The target is a DUF3232 domain-containing protein from Gemmiger.

Target sequence: MTNIEKIKQLAGAVDTDLQEEVESVIINAGKYVAAVTTMECAALNLQNRKGEDYRSEVSRTDTARSRVHNAFIDSVNFANKLADSFGTEKIYTGGPERRDYGDFAFAIVKEIYDNRQ

Starting antibody Fv (heavy chain H: and light chain L:, each numbered sequentially; target residues take no prefix): VH: DVQLQESGPSLVKPSQTLSLTCSVTGDSVTRRHWSWIRKFPGNRLEYMGYVDRKGKTYYNPSLKSRISITRDTSKNQYYLDLNSVTTEDTATYYCANLTYGYWGQGTLVTVSA VL: DIVLTQSPATLSVTPGNSVSLSCRASQSVSFLLHWYQQKSHESPRLLIKFADELESGIPSRFSGSGSGTDFTLSINSVETEDFGMYFCQQWYSRPLTFGGGTKLEIK

Predicted starting complex, target first:
Amino acid sequence: MTNIEKIKQLAGAVDTDLQEEVESVIINAGKYVAAVTTMECAALNLQNRKGEDYRSEVSRTDTARSRVHNAFIDSVNFANKLADSFGTEKIYTGGPERRDYGDFAFAIVKEIYDNRQ
Amino acid sequence: DVQLQESGPSLVKPSQTLSLTCSVTGDSVTRRHWSWIRKFPGNRLEYMGYVDRKGKTYYNPSLKSRISITRDTSKNQYYLDLNSVTTEDTATYYCANLTYGYWGQGTLVTVSA
Amino acid sequence: DIVLTQSPATLSVTPGNSVSLSCRASQSVSFLLHWYQQKSHESPRLLIKFADELESGIPSRFSGSGSGTDFTLSINSVETEDFGMYFCQQWYSRPLTFGGGTKLEIK
């Protein structure tokens, strides 16, 4: 099963409004990937132009990225607890590091783009 | 800060429809589940149903086809309609979001001839 | 429907003493059980979510434990403001259901 299929299987097994907490994993993956992209764009502006405004922009966007990274990690861990409760596969069994969760978010977003075709 | 406020009649005659409004401030009615819960005399709580972020509803089977929950996104409100009421529907009615623990102050509705 | 049975129905306690309130489910609800407090003329107040997670702003004298069918709300050193009704609520299966409540009153 794909990552999105596992997440949707869990959401379907949760017979309460907690389904939205499971579905938030996909939303938070999208937010994390967007935040990384925004930060990378700010870094390119700093590289191509100079001034404190671009350095401040990198700092602001990195802080926003970190916040969304935490929200994504929290939603994945909660969804795994629900998977245990409802007897489905865990949605994430990768490594414990923040980078490992980040890779998971990118994998989810890649699945979204691949399915648009 | 999120606030929920119930409004509507405090007295309804048997066989009529009980209609309540919940006004939501500090959040959008389209961003959360929004529920109705009632407390009967004697402290028994009953979960009545909800409307979700997509406008889909769930109703407690105990209320069957008597209940309707709707929303108006332009007014940021959601509504309870309970048809064919009897004196057994006398209760304090709460609007709520149970995920975040937001509750309205409650409104007592008495069903009496 | 999942039935939640709370015991005792009434619990009399002298302020300063500790108490435990019981909630038993008719079938497993895993960790998906909440505890609410309701004082006279007030709305219910969420105390403990998901069996053991203390809600933000709730005093640390409140704690929750249990999983499956047996759950306990503990109040360490009861204060006068703690008197009122306590309800458990399951979030495992629709319809969401509440327990019948325990009244905590001054001895």

All structures and binding effects here are computed by a model, not measured.

## Design 1

L:Leu32, in CDR-L1, rests against the target's Leu18, Leu82 and Phe86. What happens with L:Leu32Thr?

Result: The design comes out far behind the starting antibody, which remains the incumbent, or best design so far. The model cannot place it reliably, so new contacts are unknown. Threonine, shorter and more polar, probably leaves this hydrophobic patch poorly covered.

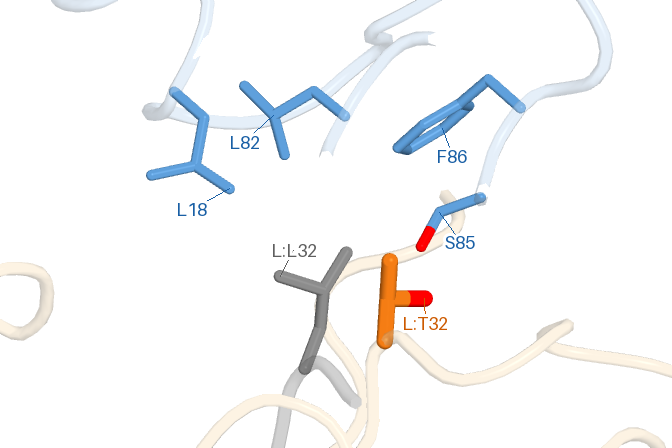
L:Leu32Thr, with the old side chain in gray, the new one in orange, and target residues Leu18, Leu82, Ser85 and Phe86 in blue. Each close-up shows one of several predicted models, with close polar atoms joined by dashes; only those that persist from model to model count as bonds in the text.

## Design 2

H:Thr99, in CDR-H3, only grazes Asp17 and Glu21, while L:Trp91, in CDR-L3, lies against Asp17 and Leu18. How does H:Thr99Arg/L:Trp91Arg fare?

Result: It is predicted to bind more tightly and becomes the incumbent, carrying both substitutions forward. H:Arg99 reaches Glu20, forms a salt bridge with Glu21 and hydrogen-bonds to Ser24. L:Arg91 pairs with Asp17, touches Leu18 and bonds to Thr16 through its own backbone. Positive charge plausibly suits this acidic stretch, but the pair does not show which substitution helps.

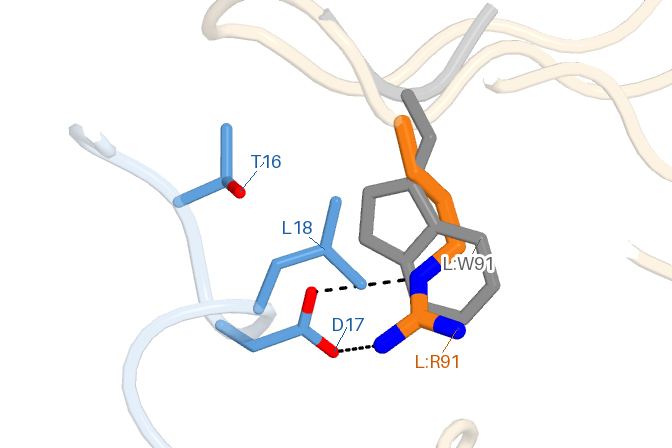
L:Trp91Arg beside target residues Thr16, Asp17 and Leu18.

## Design 3

L:Leu96, in CDR-L3, touches Thr16 in a target loop. What does L:Leu96Tyr do?

Result: The prediction is about level, and the incumbent stays. Tyrosine contacts and hydrogen-bonds to Asp15, and H:Arg99 gains a salt bridge with Glu20. However, H:His33 loses its packing against Glu20, H:Tyr50 leaves Asp17, and the bond to Ser24 goes. Gains and losses seem to cancel.

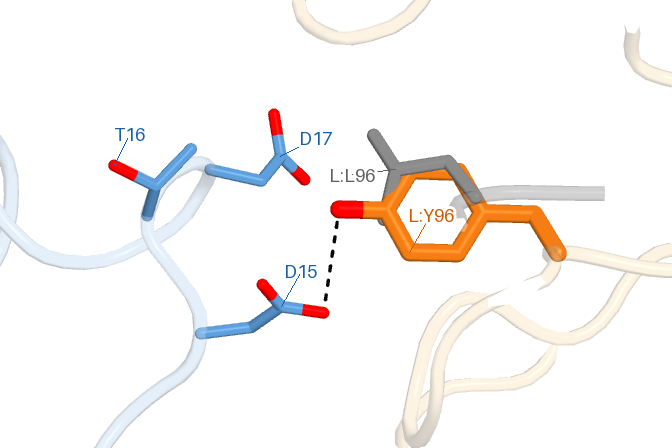
L:Leu96Tyr near target residues Asp15, Thr16 and Asp17.

## Design 4

H:His33, in CDR-H1, sits against Asp17 and Glu20. How does H:His33Asn compare?

Result: This design comes out ahead in the prediction and takes over as incumbent. Asparagine hydrogen-bonds to the backbone of Asp17. H:Arg99 trades its Ser24 bond for a salt bridge with Glu20, and L:Arg94 gains a bond to the Thr16 backbone. A compact amide may fit this polar spot better than a ring, letting nearby side chains settle.

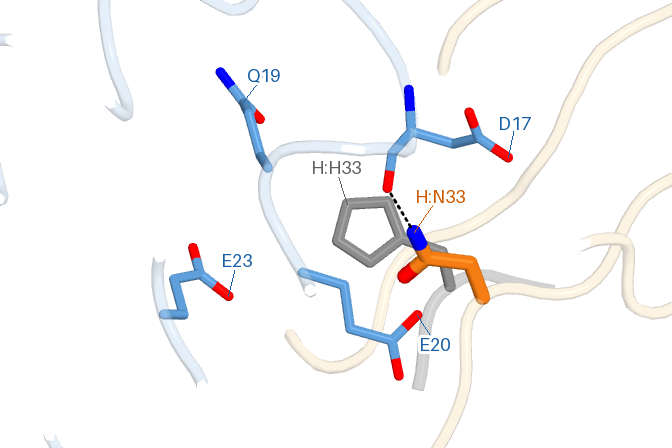
H:His33Asn with target residues Asp17, Gln19, Glu20 and Glu23.

## Design 5

The ring of L:Tyr92, in CDR-L3, leans on Phe86. What follows from L:Tyr92Glu?

Result: Binding is predicted to be weaker, so tyrosine stays. Glutamate merely brushes Thr16 and Phe86, and the links from H:Arg99 to Glu20 and from L:Arg94 to the Thr16 backbone disappear. A carboxylate is probably a poor partner for a nonpolar phenyl ring.

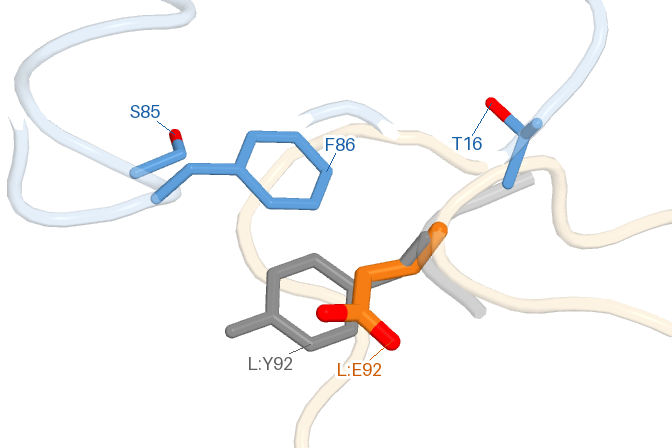
L:Tyr92Glu beside target residues Thr16, Ser85 and Phe86.

## Design 6

H:Arg99 forms salt bridges with Glu20 and Glu21. What is the effect of H:Arg99Leu?

Result: The design falls behind the incumbent in the prediction and is dropped. Leucine still touches Glu21 but cannot pair with its charge. H:Arg32 picks up a salt bridge with Glu20, apparently without making up the loss. Tested alone, this substitution suggests that the arginine's charge matters here.

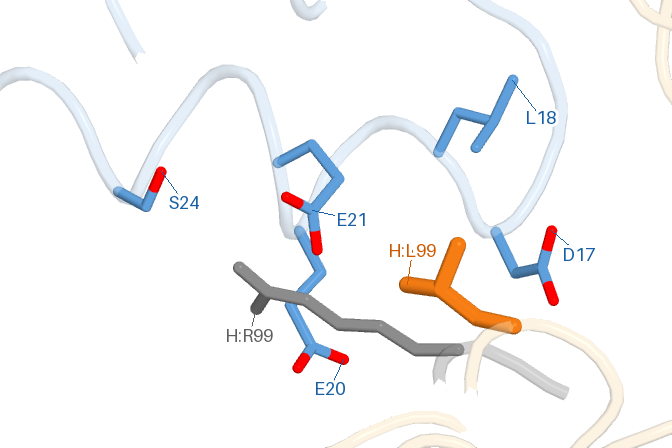
H:Arg99Leu among target residues Asp17, Leu18, Glu20, Glu21 and Ser24.

## Design 7

L:Phe31, in CDR-L1, lies against Phe78 and Lys81 on a target helix. Where does L:Phe31Met leave the design?

Result: It is predicted to bind more weakly, and the incumbent holds. Methionine reaches the same residues, although the H:Arg99 bridge to Glu20 and the L:Arg94 bond to the Thr16 backbone are lost. A flexible chain may cover this surface less well than a flat, rigid ring.

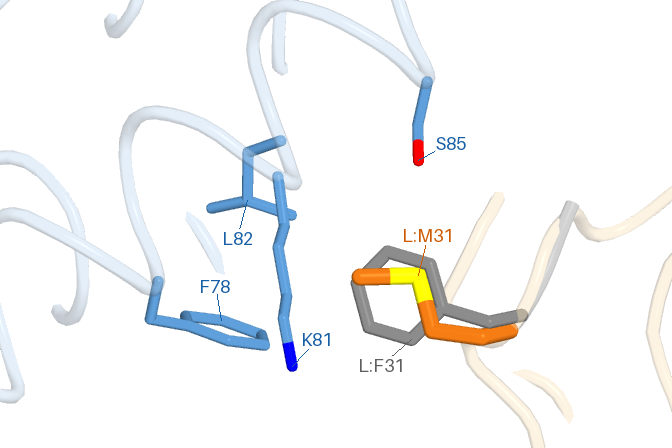
L:Phe31Met next to target residues Phe78, Lys81, Leu82 and Ser85.

## Design 8

With L:Phe31 still against Phe78 and Lys81, what does L:Phe31Leu give?

Result: Much weaker binding is predicted, and phenylalanine is kept. No dependable structure emerges, so contacts cannot explain the drop. Taken with methionine, the result suggests that hydrophobicity is not enough and that the ring's shape and reach count.

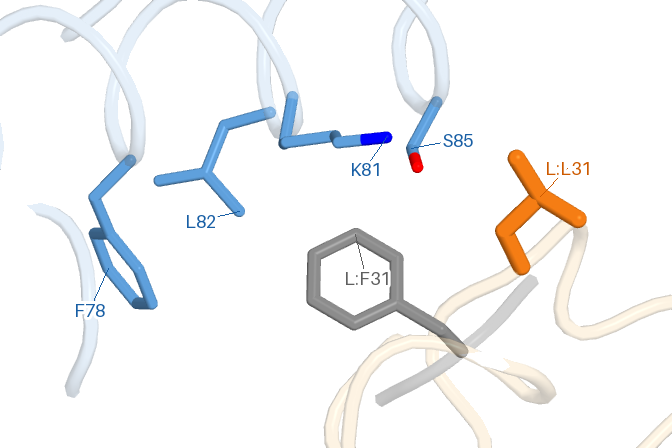
L:Phe31Leu with target residues Phe78, Lys81, Leu82 and Ser85.

## Design 9

L:Phe50, in CDR-L2, touches both Leu18 and Phe78. What comes of L:Phe50Leu?

Result: The prediction puts it far behind, leaving the incumbent in place. Leucine keeps Phe78 but loses Leu18, and L:Ser30 no longer sits snugly against Ser85. The larger ring is probably needed to span these hydrophobic residues, which lie on separate helical segments.

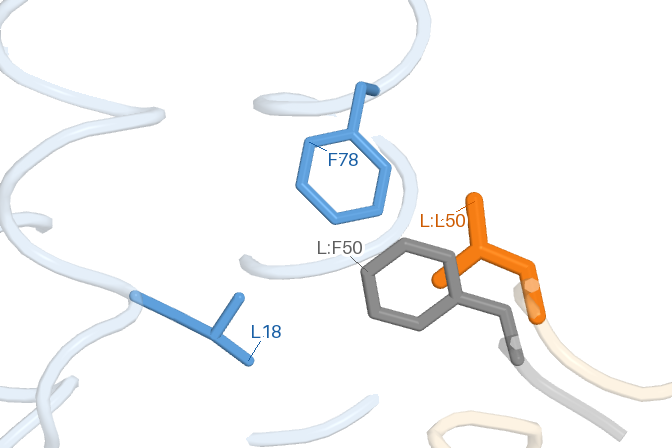
L:Phe50Leu beside target residues Leu18 and Phe78.

## Design 10

H:Arg99 pairs with Glu20 and Glu21, and L:Ser30, in CDR-L1, hydrogen-bonds to Ser85. How does H:Arg99Val/L:Ser30Ala perform?

Result: It comes out behind in the prediction, and neither substitution is kept. Valine only skims Asp17, Leu18 and Glu21, while alanine, lacking a hydroxyl, scarcely meets Ser85. L:Phe50 and L:Arg91 also lose Leu18. Losing the charge at H:99 fits design 6, but the cost cannot be divided between the two substitutions.

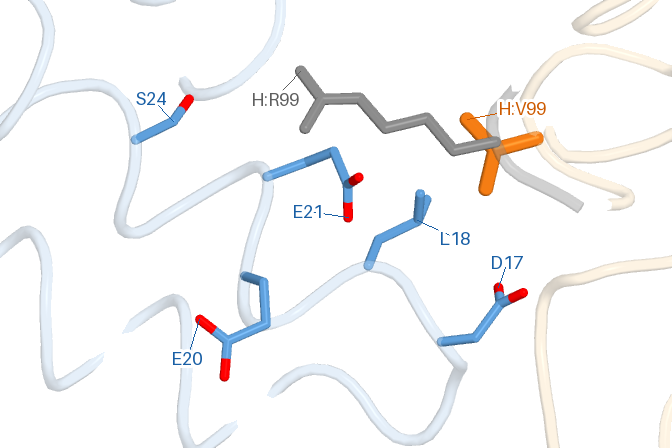
H:Arg99Val among target residues Asp17, Leu18, Glu20, Glu21 and Ser24.

## Design 11

L:Ser30 bonds to Ser85, and L:Tyr92 rests on neighboring Phe86. What happens with L:Ser30Tyr/L:Tyr92Leu?

Result: The pair is predicted to bind more weakly and is set aside. Both new side chains touch Phe86, but L:Tyr30 meets Ser85 without a hydrogen bond, and L:Leu32 loses Phe86. The rearranged cluster may fit less well, though neither substitution can be singled out.

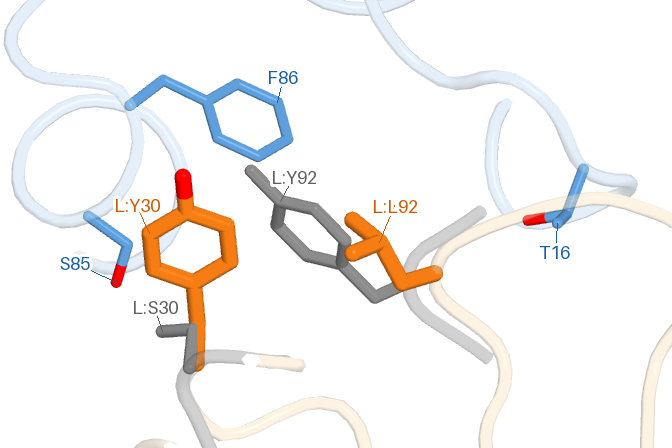
L:Ser30Tyr/L:Tyr92Leu with target residues Thr16, Ser85 and Phe86.

## Design 12

H:Arg53, in CDR-H2, forms a salt bridge with Glu23. L:Arg94, in CDR-L3, pairs with Asp15 and bonds to the backbone of Asp15 and Thr16. What does H:Arg53Tyr/L:Arg94Asp do?

Result: The incumbent stands, as this design comes out behind in the prediction. Tyrosine offers Glu23 a hydrogen bond in place of the salt bridge. Aspartate still touches Thr16, but loses the backbone bonds and puts negative charge near Asp15. Either change could account for the decline.

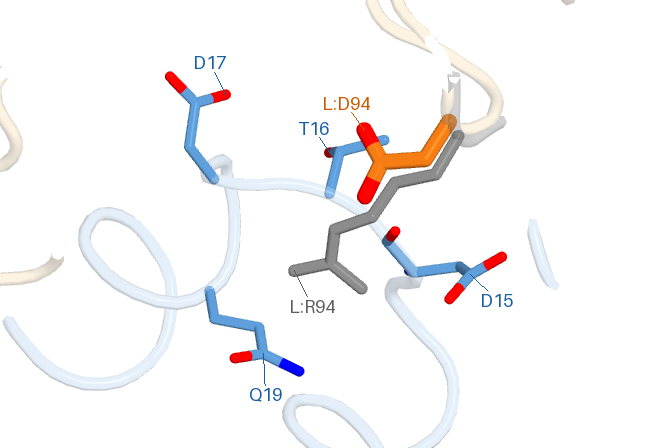
L:Arg94Asp near target residues Asp15, Thr16, Asp17 and Gln19.

## Design 13

L:Arg91 forms a salt bridge with Asp17, touches Leu18 and bonds to Thr16 through its backbone. What is the effect of L:Arg91Glu?

Result: Tighter binding is predicted, making this the new incumbent. Glutamate keeps the backbone bond and lies against Thr16 and Leu18, although its charge sits near Asp17. H:Asn33 now bonds to the Asp17 side chain, L:Phe31 regains Leu82, and the L:Arg94 backbone bonds to Asp15. These shifts may outweigh the repulsion, but the contacts do not clearly explain the gain. The salt bridge at L:91 appears dispensable.

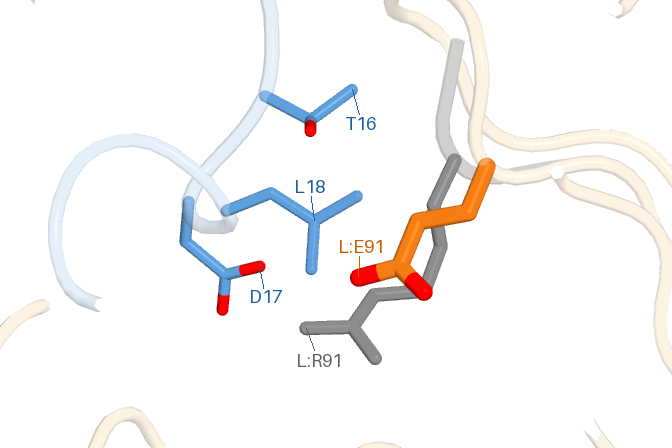
L:Arg91Glu beside target residues Thr16, Asp17 and Leu18.

## Design 14

L:Phe31 now covers Phe78, Lys81 and Leu82. How does L:Phe31Asp fare?

Result: It lands far behind in the prediction and is discarded. Aspartate hydrogen-bonds to Ser85, makes no salt bridge with Lys81, and gives up the ring's contacts. L:Leu32 also loses Leu18 and Leu82. A small, charged residue here seems to loosen the whole hydrophobic cluster.

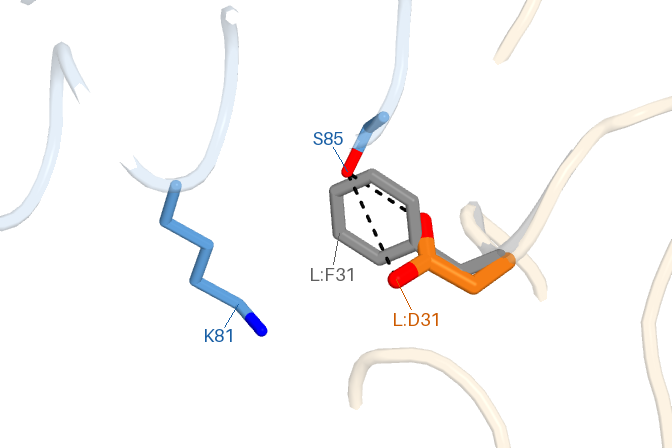
L:Phe31Asp near target residues Lys81 and Ser85, with the previous binder laid onto the new pose.

## Design 15

L:Phe31 lies on Phe78, Lys81 and Leu82, while L:Arg94 touches Asp15 and Thr16 and hydrogen-bonds to Asp15. What follows from L:Phe31Leu/L:Arg94Lys?

Result: The design is predicted to bind far more weakly, so the incumbent is unchanged. Leucine leaves the ring's partners and only grazes Ser85. Lysine keeps most of arginine's contacts but loses the side-chain bond to the Asp15 backbone. A new salt bridge from L:Glu53 to Lys81 does not compensate. Since L:Phe31Leu alone caused a large drop in design 8, it is the likelier cause.

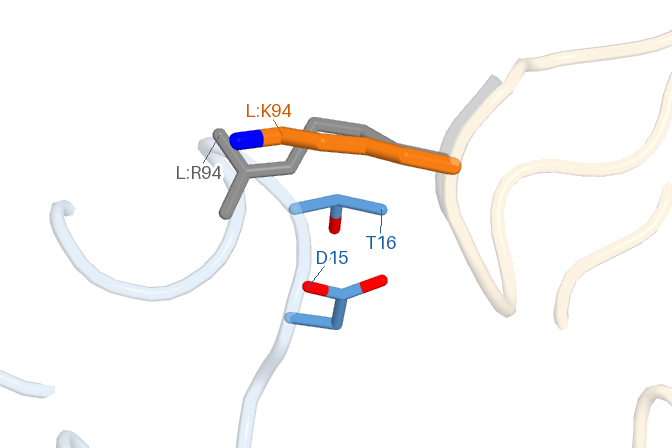
L:Arg94Lys beside target residues Asp15 and Thr16.

## Design 16

L:Glu91 bonds to Thr16 through its backbone and touches Leu18, and L:Tyr92 rests on Phe86. How does L:Glu91Trp/L:Tyr92Thr compare?

Result: It comes out far behind in the prediction, and both substitutions are dropped. The restored tryptophan meets Asp17 and Leu18 without the Thr16 bond, threonine hardly reaches Asp15 or Phe86, and the L:Arg94 backbone loses its bond to Asp15. CDR-L3 probably loosens on both the loop and the helix, though each substitution's share is unknown.

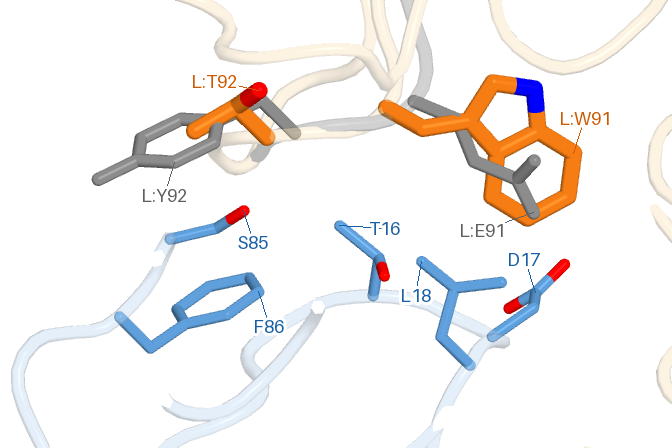
L:Glu91Trp/L:Tyr92Thr with target residues Thr16, Asp17, Leu18, Ser85 and Phe86.

## The final design

The best overall is design 13, which differs from the start by H:His33Asn/H:Thr99Arg/L:Trp91Glu. It is predicted to bind far more tightly than the starting antibody, and its interface is modelled with confidence.

Final sequence: VH: DVQLQESGPSLVKPSQTLSLTCSVTGDSVTRRNWSWIRKFPGNRLEYMGYVDRKGKTYYNPSLKSRISITRDTSKNQYYLDLNSVTTEDTATYYCANLRYGYWGQGTLVTVSA VL: DIVLTQSPATLSVTPGNSVSLSCRASQSVSFLLHWYQQKSHESPRLLIKFADELESGIPSRFSGSGSGTDFTLSINSVETEDFGMYFCQQEYSRPLTFGGGTKLEIK

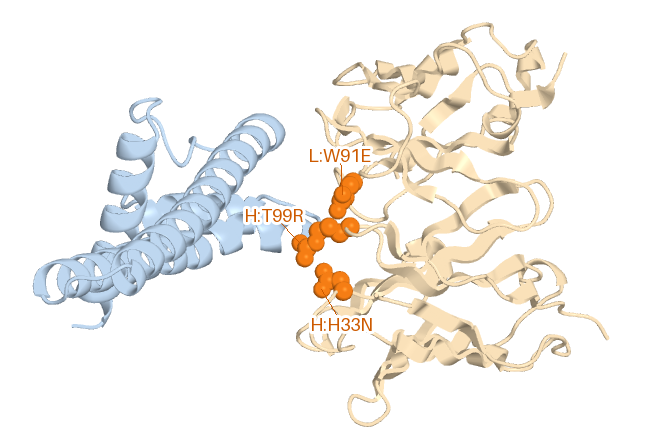
The whole final complex, with the target in pale blue, the binder in pale orange, and side chains that differ from the start as orange spheres.

## What does this target want from a binder?

Above all, the predictions favor close cover of the hydrophobic patch formed by Leu18, Phe78, Leu82 and Phe86. That means phenylalanine at L:31 and L:50, leucine at L:32 and tyrosine at L:92. Smaller or polar replacements are best avoided, and even leucine does not stand in for either phenylalanine.

Along the acidic stretch from Asp17 to Glu21, they favor arginine at H:99 to pair with Glu21 and a compact amide at H:33 to hydrogen-bond with Asp17 and Glu20. Nonpolar residues at H:99 give up that pairing. H:Arg53, L:Arg94 and L:Ser30, which meet Glu20, Asp15 and Ser85, look worth keeping, although they were changed only in pairs.

Charge matching is not a complete guide. At L:91 the predictions favor glutamate over arginine despite nearby Asp17. Both keep a backbone bond to Thr16 that tryptophan lacks, so the seating of the loop may matter more there than charge.